The target was a disulfide oxidoreductase from Bacillales, possibly a single domain of the full protein. The site was a patch of helices and neighbouring loops, and the binder was a nanobody (VHH).

Target sequence: MSQTIIEVYGAEQLCASCVNLPSSTETYDWIQAAIGRTFETEDIAFSYVDIHKPLKEAERSFAQRILNDEYYYPVVLVNGKVVGEGNPRLKSIYKALEDAGIERIRDDRR

Starting nanobody: EVQLVESGGGLVQPGGSLRLSCAASGRSVSGDMLAWYRQAPGKGRELVAGINRGGSTVYADSVKGRFTISRDNAKNTLYLQMNSLRPEDTAVYYCAANSNEASLTHADDEWSFEYWGQGTLVTVSS

Computed backbone of the complex, before any changes:
């Protein structure tokens, strides 16, 4: 059995000019809720990583790339592959889940 | 669980006005984030306007100052007042609802919305 890993890398600080942008944790919660009502989640693991407080070596390496401006947080990864950054889009995340073999609960596209 | 039915579409001349309604049934949508989307021929579906349960609103740049979204929770109904209509506003207009409390900045992600109406056609032509 394989497990699909979804990681969101983010930070507490909102940029000073980012009026109306959600925080990284609000984006994480939104992604979890959206996936939870769309897909079977028994084979999905969700993880949030604060880029200033990574706990694992792989997390430190990727967090440093974000701190070096290679990506704009929040950054969303599915099985280690970046699928969104800054303002991640559910369509891209859902496609990555489908490509990983995760089944939908229902068809939401209308 | 919730059904959304749009009405008020039709043929109108440039510069004219229309008011769209979206009647919700099955449950109260007073706690929902509600939105109007539109789909023009040959284009993807795009956000027109959104309104959260607290009454805060967001608008697409192309409609700011011309369109007004509003809700009447007592009637379980969402509205879109469209003024100064242009030919490029021609589209099928959809009502959408999201029962989760989400930031209005995610209102432009159509994949976030759980429930959709069947749409009402607005044609702006001389």
């Amino acid at each position: 059995m394989s497990q699909t890993i979804i990681e969101v890398y983010g930070a507490e600080q909102l940029c000073a000019s980012c009026v109306n942008l959600p925080s990284s944790t609000e984006t994480y919660d939104w992604i979890q809720a959206a996936i939870g009502r769309t897909f079977e989640t028994e084979d999905i693991a969700f993880s949030y990583v604060d880029i200033h407080k990574p706990l694992k070596e792989a997390e430190r390496s990727f967090a440093q790339r974000i701190l070096n401006d290679e990506y704009y947080y929040p950054v969303v990864l599915v099985n280690g592959k970046v699928v969104g950054e800054g303002n991640p889009r559910l369509k891209s995340i859902y496609k990555a889940l489908e490509d990983a073999g995760i089944e939908r609960i229902r068809d939401d596209r209308r | 669980e919730v059904q959304l039915v749009e009405s008020g579409g039709g043929l109108v001349q440039p510069g004219g006005s229309l008011r769209l309604s979206c009647a919700a049934s099955g449950r109260s949508v007073s706690g929902d984030m509600l939105a109007w989307y539109r789909q023009a021929p040959g284009k993807g579906r795009e956000l027109v306007a959104g309104i959260n349960r607290g009454g805060s609103t967001v608008y697409a740049d192309s409609v700011k100052g011309r369109f007004t979204i509003s809700r009447d929770n007592a009637k379980n109904t969402l509205y879109l007042q469209m003024n100064s209509l242009r030919p490029e506003d021609t589209a099928v207009y959809y009502c959408a609802a999201n029962s989760n409390e989400a930031s209005l900045t995610h209102a432009d992600d159509e994949w976030s919305f759980e429930y959709w109406g069947q749409g009402t056609l607005v044609t702006v032509s001389s």

Numbering runs sequentially along each chain and follows no antibody scheme. On the target, helices supplied W30, R37, L90, K91 and Y94, while loops supplied P22 and R89, mixing hydrophobic surface with positive charge. The starting nanobody met this site through its CDR3 loop, where all the mutations lay.

All structures and outcomes here were computed predictions, not measurements. Each mutant was made from the baseline, meaning the best design so far, and compared with it.

## Mutant 1: T105F

Binder T105, which rested against target P22, was replaced with phenylalanine. The ranking hardly moved, and the starting design remained the baseline. The ring reached target L21 as well as P22, but binder H106 lost its own contact with P22, so gain and loss may have cancelled.

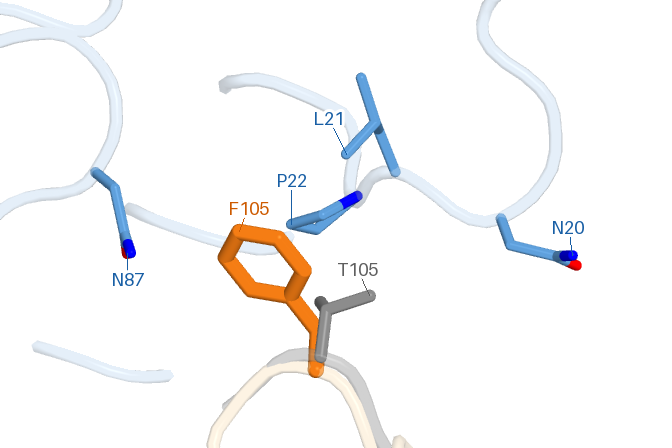
T105F beside target N20, L21, P22 and N87, with the old side chain in gray, the new one in orange and target residues in blue. Dashes in these pictures mark polar contacts in a single prediction; the discussion ignores those that don't recur across predictions.

## Mutant 2: T105F/W111D

The same mutation next to target P22 was paired with W111D, which removed a tryptophan lying against target L90, K91 and Y94. This mutant ranked higher and became the baseline.

F105 touched target L21, P22 and N87. D111 stayed against target L90 and Y94 and hydrogen-bonded through its backbone to R37, while binder E110 gained a salt bridge to target K91. Since T105F alone had been neutral, W111D probably made the difference, alone or together with F105. A small acid may suit this basic neighbourhood better than a bulky ring.

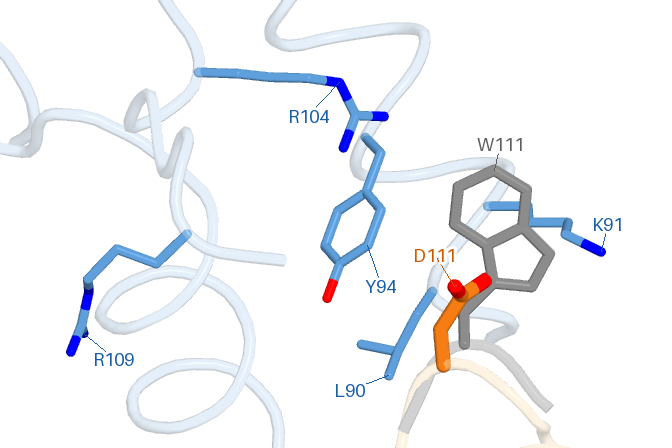
W111D with target L90, K91, Y94, R104 and R109.

## Mutant 3: N98V

Binder N98, which only grazed target R37, became valine. The mutant outperformed the baseline in silico, and V98 was carried forward. Valine made equally little contact with R37, so the contacts did not explain the gain. An effect on the shape of the CDR3 base was one possibility.

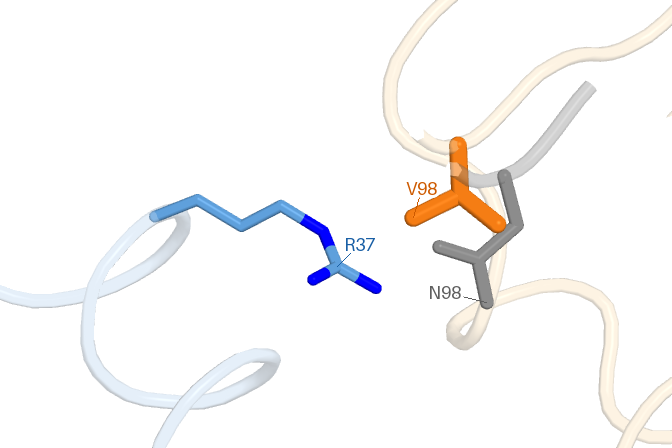
N98V near target R37.

## Mutant 4: F105Y/H106G

Binder F105, lying on target L21, P22 and N87, gained a hydroxyl, while H106, lying on target P22 and W30, lost its side chain. The pair ranked far lower and was dropped.

Y105 touched target P22 and E26, and G106 scarcely reached W30. Although binder V98 settled against target R37, the salt bridges from binder E110 and D111 to target K91 disappeared, as did the backbone bond from binder S112 to R37. Glycine may have left a gap and loosened the loop, but this mutant alone could not separate the two mutations.

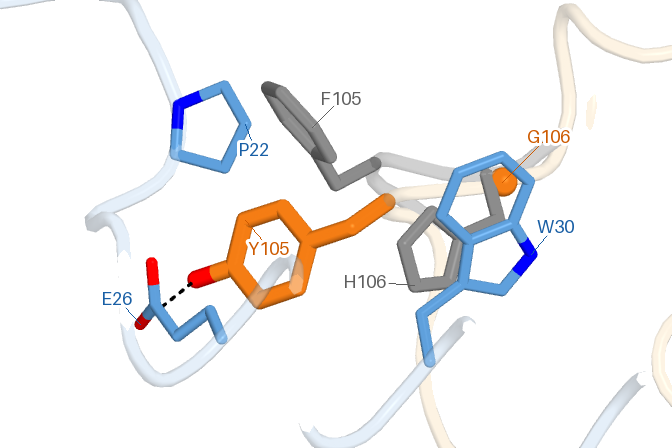
F105Y/H106G with target P22, E26 and W30, the old binder laid onto the new pose.

## Mutant 5: H106N

Asparagine took the place of the binder histidine that lay against target P22 and W30. It underperformed heavily in silico, leaving the baseline unchanged.

The nanobody shifted. N106 touched target W30, R89 and L90 and hydrogen-bonded to the backbone of P88 and L90. Binder N52 and S56 bonded to target N20, and binder R53 paired with target E26. However, binder F105 left target L21 and P22, and binder D109 left W30. The new polar contacts apparently could not make up for the original packing.

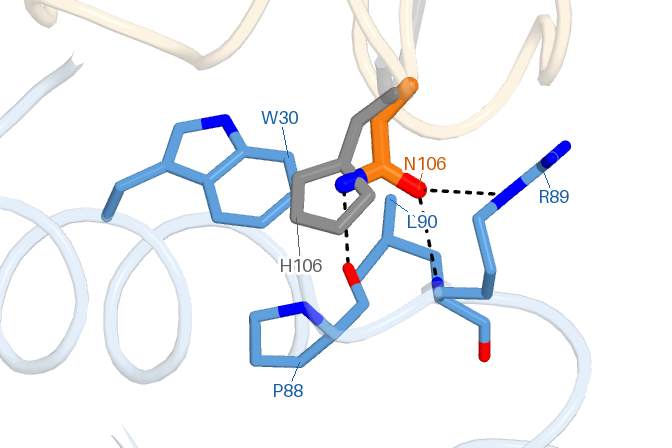
H106N with target W30, P88, R89 and L90, the old binder laid onto the new pose.

## Mutant 6: H106L/E110Q

Leucine replaced binder H106 at target P22 and W30, and glutamine replaced binder E110, a salt-bridge partner of target K91. The mutant ranked far below the baseline and was set aside. No reliable arrangement of the complex was predicted, so the loss of the ring, the charge or both could have been responsible.

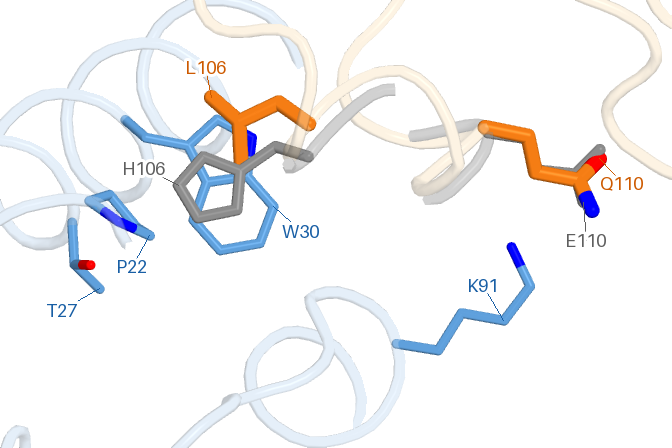
H106L/E110Q laid onto the earlier design's pose, with target P22, T27, W30 and K91.

## Mutant 7: F105Y

Binder F105, in contact with target L21, P22 and N87, was changed to tyrosine on its own. It ranked level with the baseline, which kept F105. Tyrosine touched the same residues, suggesting that the hydroxyl mattered little and that H106G had been the main liability in mutant 4.

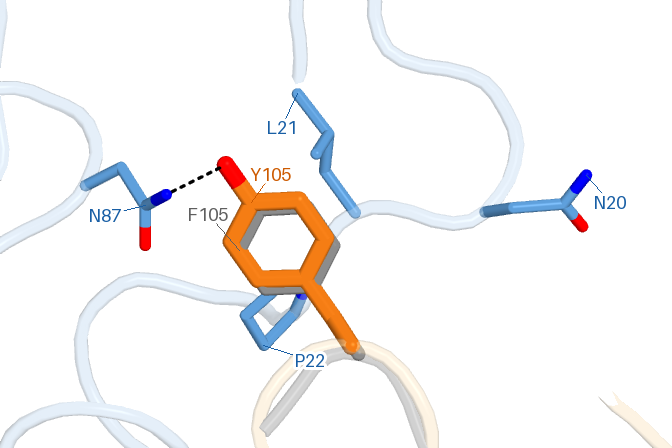
F105Y beside target N20, L21, P22 and N87.

## Mutant 8: H106L

Leucine again replaced the binder histidine at target P22 and W30, this time with binder E110 intact. The ranking fell steeply, and H106 stayed. The nanobody could not be placed with confidence, so H106L was damaging even without E110Q. Glycine, asparagine and leucine all lack a flat ring, which suggested that shape mattered here more than polarity or hydrophobicity alone.

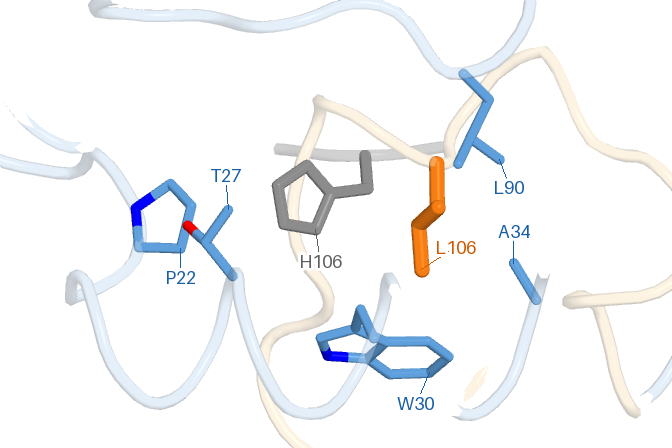
H106L with target P22, T27, W30, A34 and L90.

## Mutant 9: A102F

Binder A102, which had no consistent contact with the target, was enlarged to phenylalanine. The result ranked higher, and F102 joined V98, F105 and D111 in the baseline.

The new ring lay against target W30 and A33. In addition, binder N100 gained a hydrogen bond to target R37, and binder S103 met target P22. Phenylalanine probably covered hydrophobic surface that alanine could not reach, and it may have steadied its neighbours too.

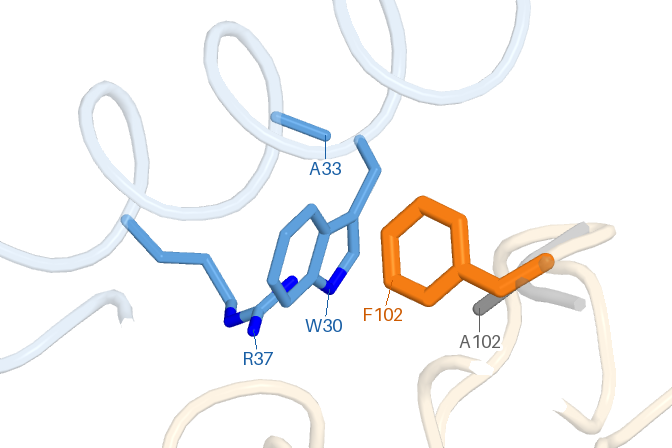
A102F with target W30, A33 and R37.

## Mutant 10: F102V/D111V

Two binder residues became valine. F102 had covered target W30 and A33, while D111 had touched target L90 and Y94, paired with K91 and bonded through its backbone to R37. In silico, the mutant underperformed by a wide margin and was discarded. No dependable pose emerged. Lost ring packing, lost charge or the backbone preferences of branched valine could each have contributed.

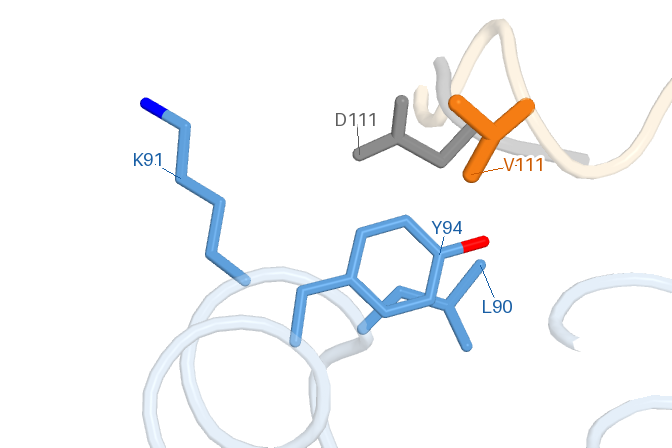
D111V with target L90, K91 and Y94.

## Mutant 11: D111L/E114T

Two binder acids were replaced: D111, the partner of target R37, L90, K91 and Y94, and E114, which leaned on R37. This combination ranked lower and was not kept.

L111 touched target L90, K91 and Y94 without a salt bridge, and T114 only brushed R37. Binder V98 gained contact with R37, but binder N100, S103 and E110 lost their respective links to target R37, P22 and K91. Removing negative charge beside a basic surface was a plausible cause, though neither mutation was tested alone.

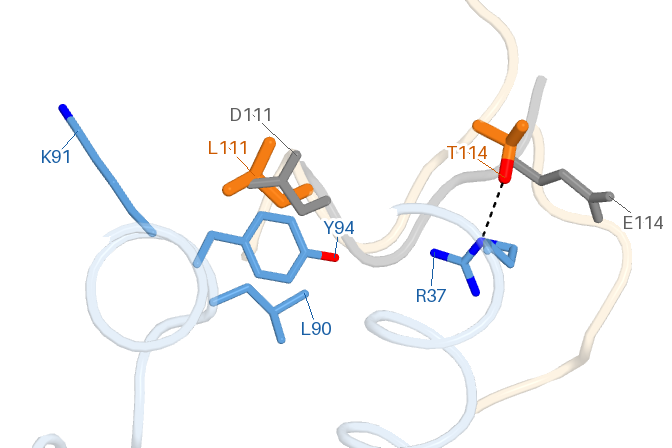
D111L/E114T with target R37, L90, K91 and Y94.

## Mutant 12: Y115Q

Binder Y115, which made no lasting target contact, became glutamine. The ranking was essentially unchanged, and the baseline retained tyrosine. Glutamine found no steady partner either, as would be expected for a position outside the interface.

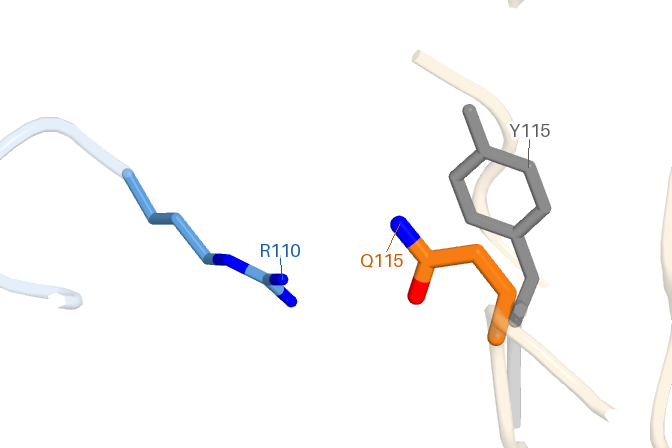
Y115Q with target R110.

## Mutant 13: D109A

Binder D109 was trimmed to alanine. It had nestled among target W30, R89 and L90, forming a salt bridge with R89 and a hydrogen bond to the L90 backbone. The mutant ranked far lower, so D109 was retained. The prediction gave no trustworthy pose. Alanine's side chain can make neither polar interaction, which suggested that the carboxylate served as an anchor.

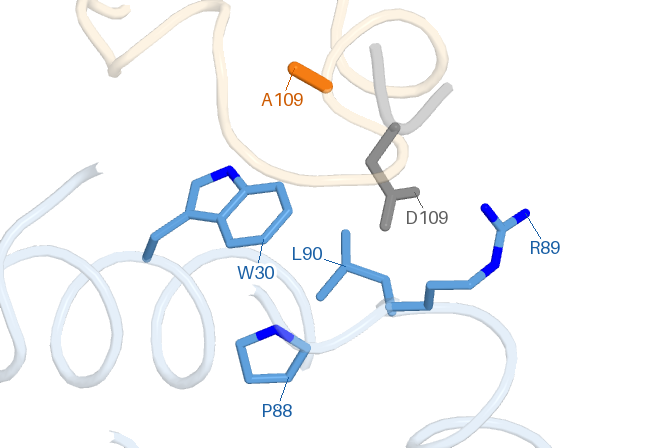
D109A with target W30, P88, R89 and L90.

## Mutant 14: D111E/S112A

Binder D111, which paired with target K91 and contacted R37, L90 and Y94, was lengthened by one carbon. Binder S112, which hydrogen-bonded to target W30 and through its backbone to R37, lost its hydroxyl. The mutant underperformed in silico, and the baseline stood.

E111 touched target L90, K91 and Y94 but made no salt bridge. A112 kept the backbone bond and touched W30 without bonding to it. The hydrogen bond from binder N100 to target R37 and the salt bridge from binder D109 to target R89 also vanished. With net charge unchanged, polar geometry seemed to matter, although either mutation could have disturbed it.

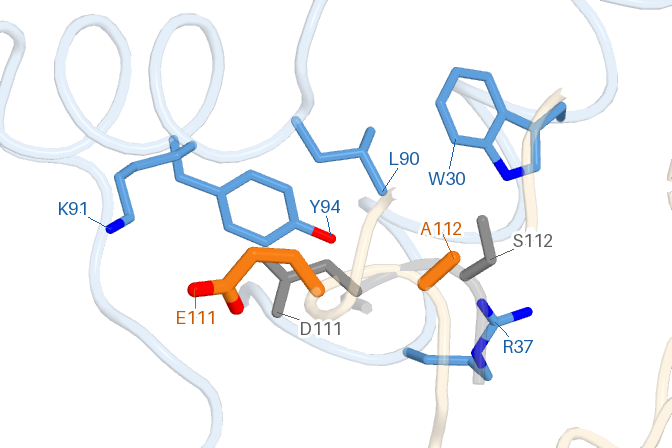
D111E/S112A with target W30, R37, L90, K91 and Y94.

## Mutant 15: H106F

Phenylalanine replaced binder H106, which in this baseline hydrogen-bonded to target T27 besides touching P22 and W30. The two designs ranked about equally, and histidine stayed.

F106 lay against target P22, E26, T27 and W30, while binder S103 lost contact with P22. Of the replacements tried here, only this aromatic one was tolerated. That supported the idea that a flat ring mattered more than the hydrogen bond.

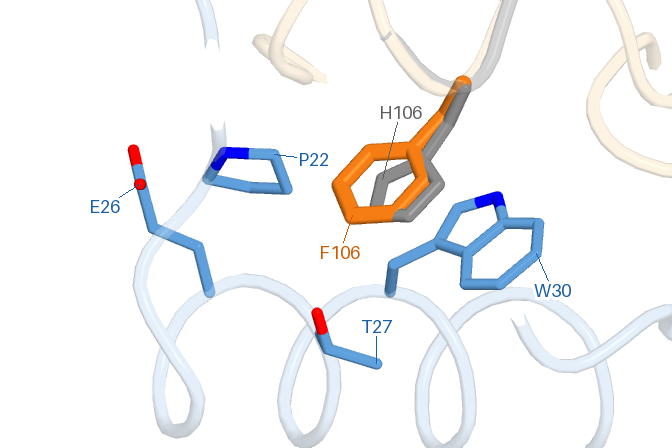
H106F with target P22, E26, T27 and W30.

## Mutant 16: S112Y

The small binder S112, hydrogen-bonded to target W30 and R37, became tyrosine. This mutant ranked far beneath the baseline and was not carried forward.

Y112 touched target W30, A34, R37 and L90 and kept the backbone bond to R37, but the bond to W30 was gone and the nanobody moved. Binder E114 gained a salt bridge to R37, whereas binder N100, F102 and S103 lost their respective contacts with target R37, A33 and P22. The ring was probably too large to fit without displacing the loop.

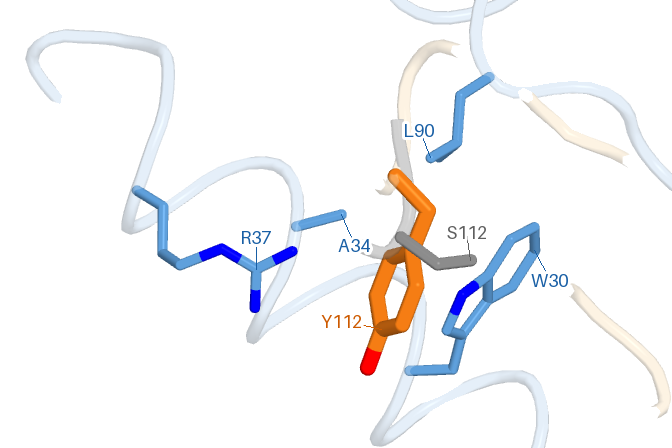
S112Y with target W30, A34, R37 and L90.

## Mutant 17: D109E

Binder D109, seated against target W30, R89 and L90, was exchanged for the longer glutamate. The mutant underperformed severely in silico, and aspartate remained.

E109 reproduced the packing, the salt bridge and the bond to the target backbone. Elsewhere, binder N100 and E110 lost their links to target R37 and K91, and binder D111 traded contact with target L90 for a hydrogen bond to Y94. The extra length may have nudged the loop out of register, though these changes only partly explained so large a drop.

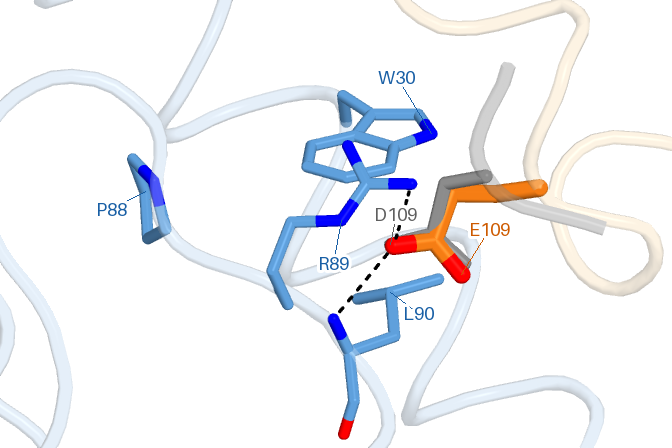
D109E with target W30, P88, R89 and L90.

## Mutant 18: F105G

Glycine replaced binder F105, removing the ring that lay on target L21, P22 and N87. The ranking held roughly steady, and the baseline was kept.

G105 only skimmed target N20 and P22. Binder V98 and S103 gained contacts with target R37 and E26 respectively, while binder F102 lost target A33. Together with the neutral T105F and F105Y results, this suggested that position 105 contributed little despite its visible contacts.

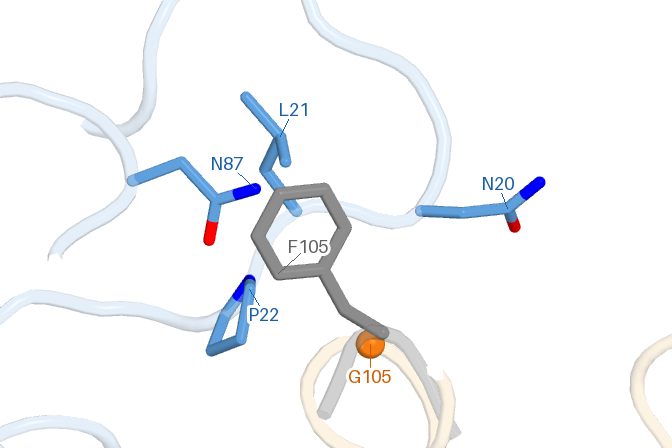
F105G beside target N20, L21, P22 and N87.

## The final design and the target's preferences

The best design was mutant 9, carrying N98V/A102F/T105F/W111D. It ranked far higher than the start, and its interface was predicted with confidence.

Final nanobody: EVQLVESGGGLVQPGGSLRLSCAASGRSVSGDMLAWYRQAPGKGRELVAGINRGGSTVYADSVKGRFTISRDNAKNTLYLQMNSLRPEDTAVYYCAAVSNEFSLFHADDEDSFEYWGQGTLVTVSS

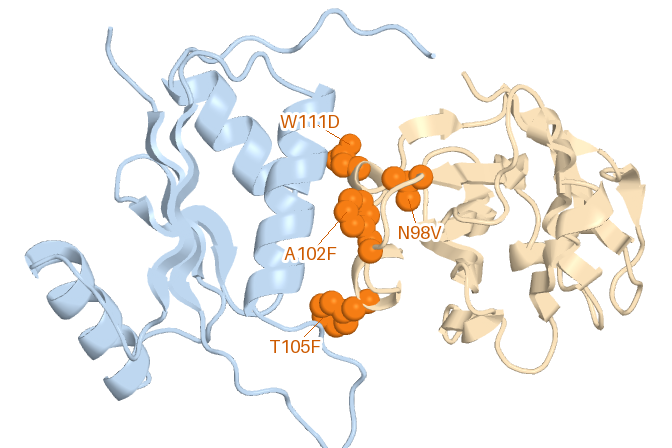
The whole final complex, with the target in pale blue, the binder in pale orange and the side chains that differ from the start as orange spheres.

The predictions favored a CDR3 that surrounded target W30 with well-fitted side chains. This meant phenylalanine at binder position 102, a flat ring such as histidine or phenylalanine at 106, and a small residue at 112, where hydrogen-bonding serine fared best. Valine was also favored at binder position 98, for reasons the contacts left open, while 105 and 115 tolerated the substitutions tried.

Facing target R89 and K91, the predictions favored an acidic stretch at binder positions 108 to 111. The clearest requirement was aspartate at 109, where even glutamate ranked far lower. Aspartate was also preferred at 111, although that evidence came from double mutants. D108 and E110 formed modelled salt bridges but were never mutated alone.

The changes to avoid, according to these predictions, were removing the ring at 106, altering length or charge at 109, crowding 112, and probably stripping acids from the loop. Extra contacts at one residue were a poor trade when they moved the rest of CDR3 out of place.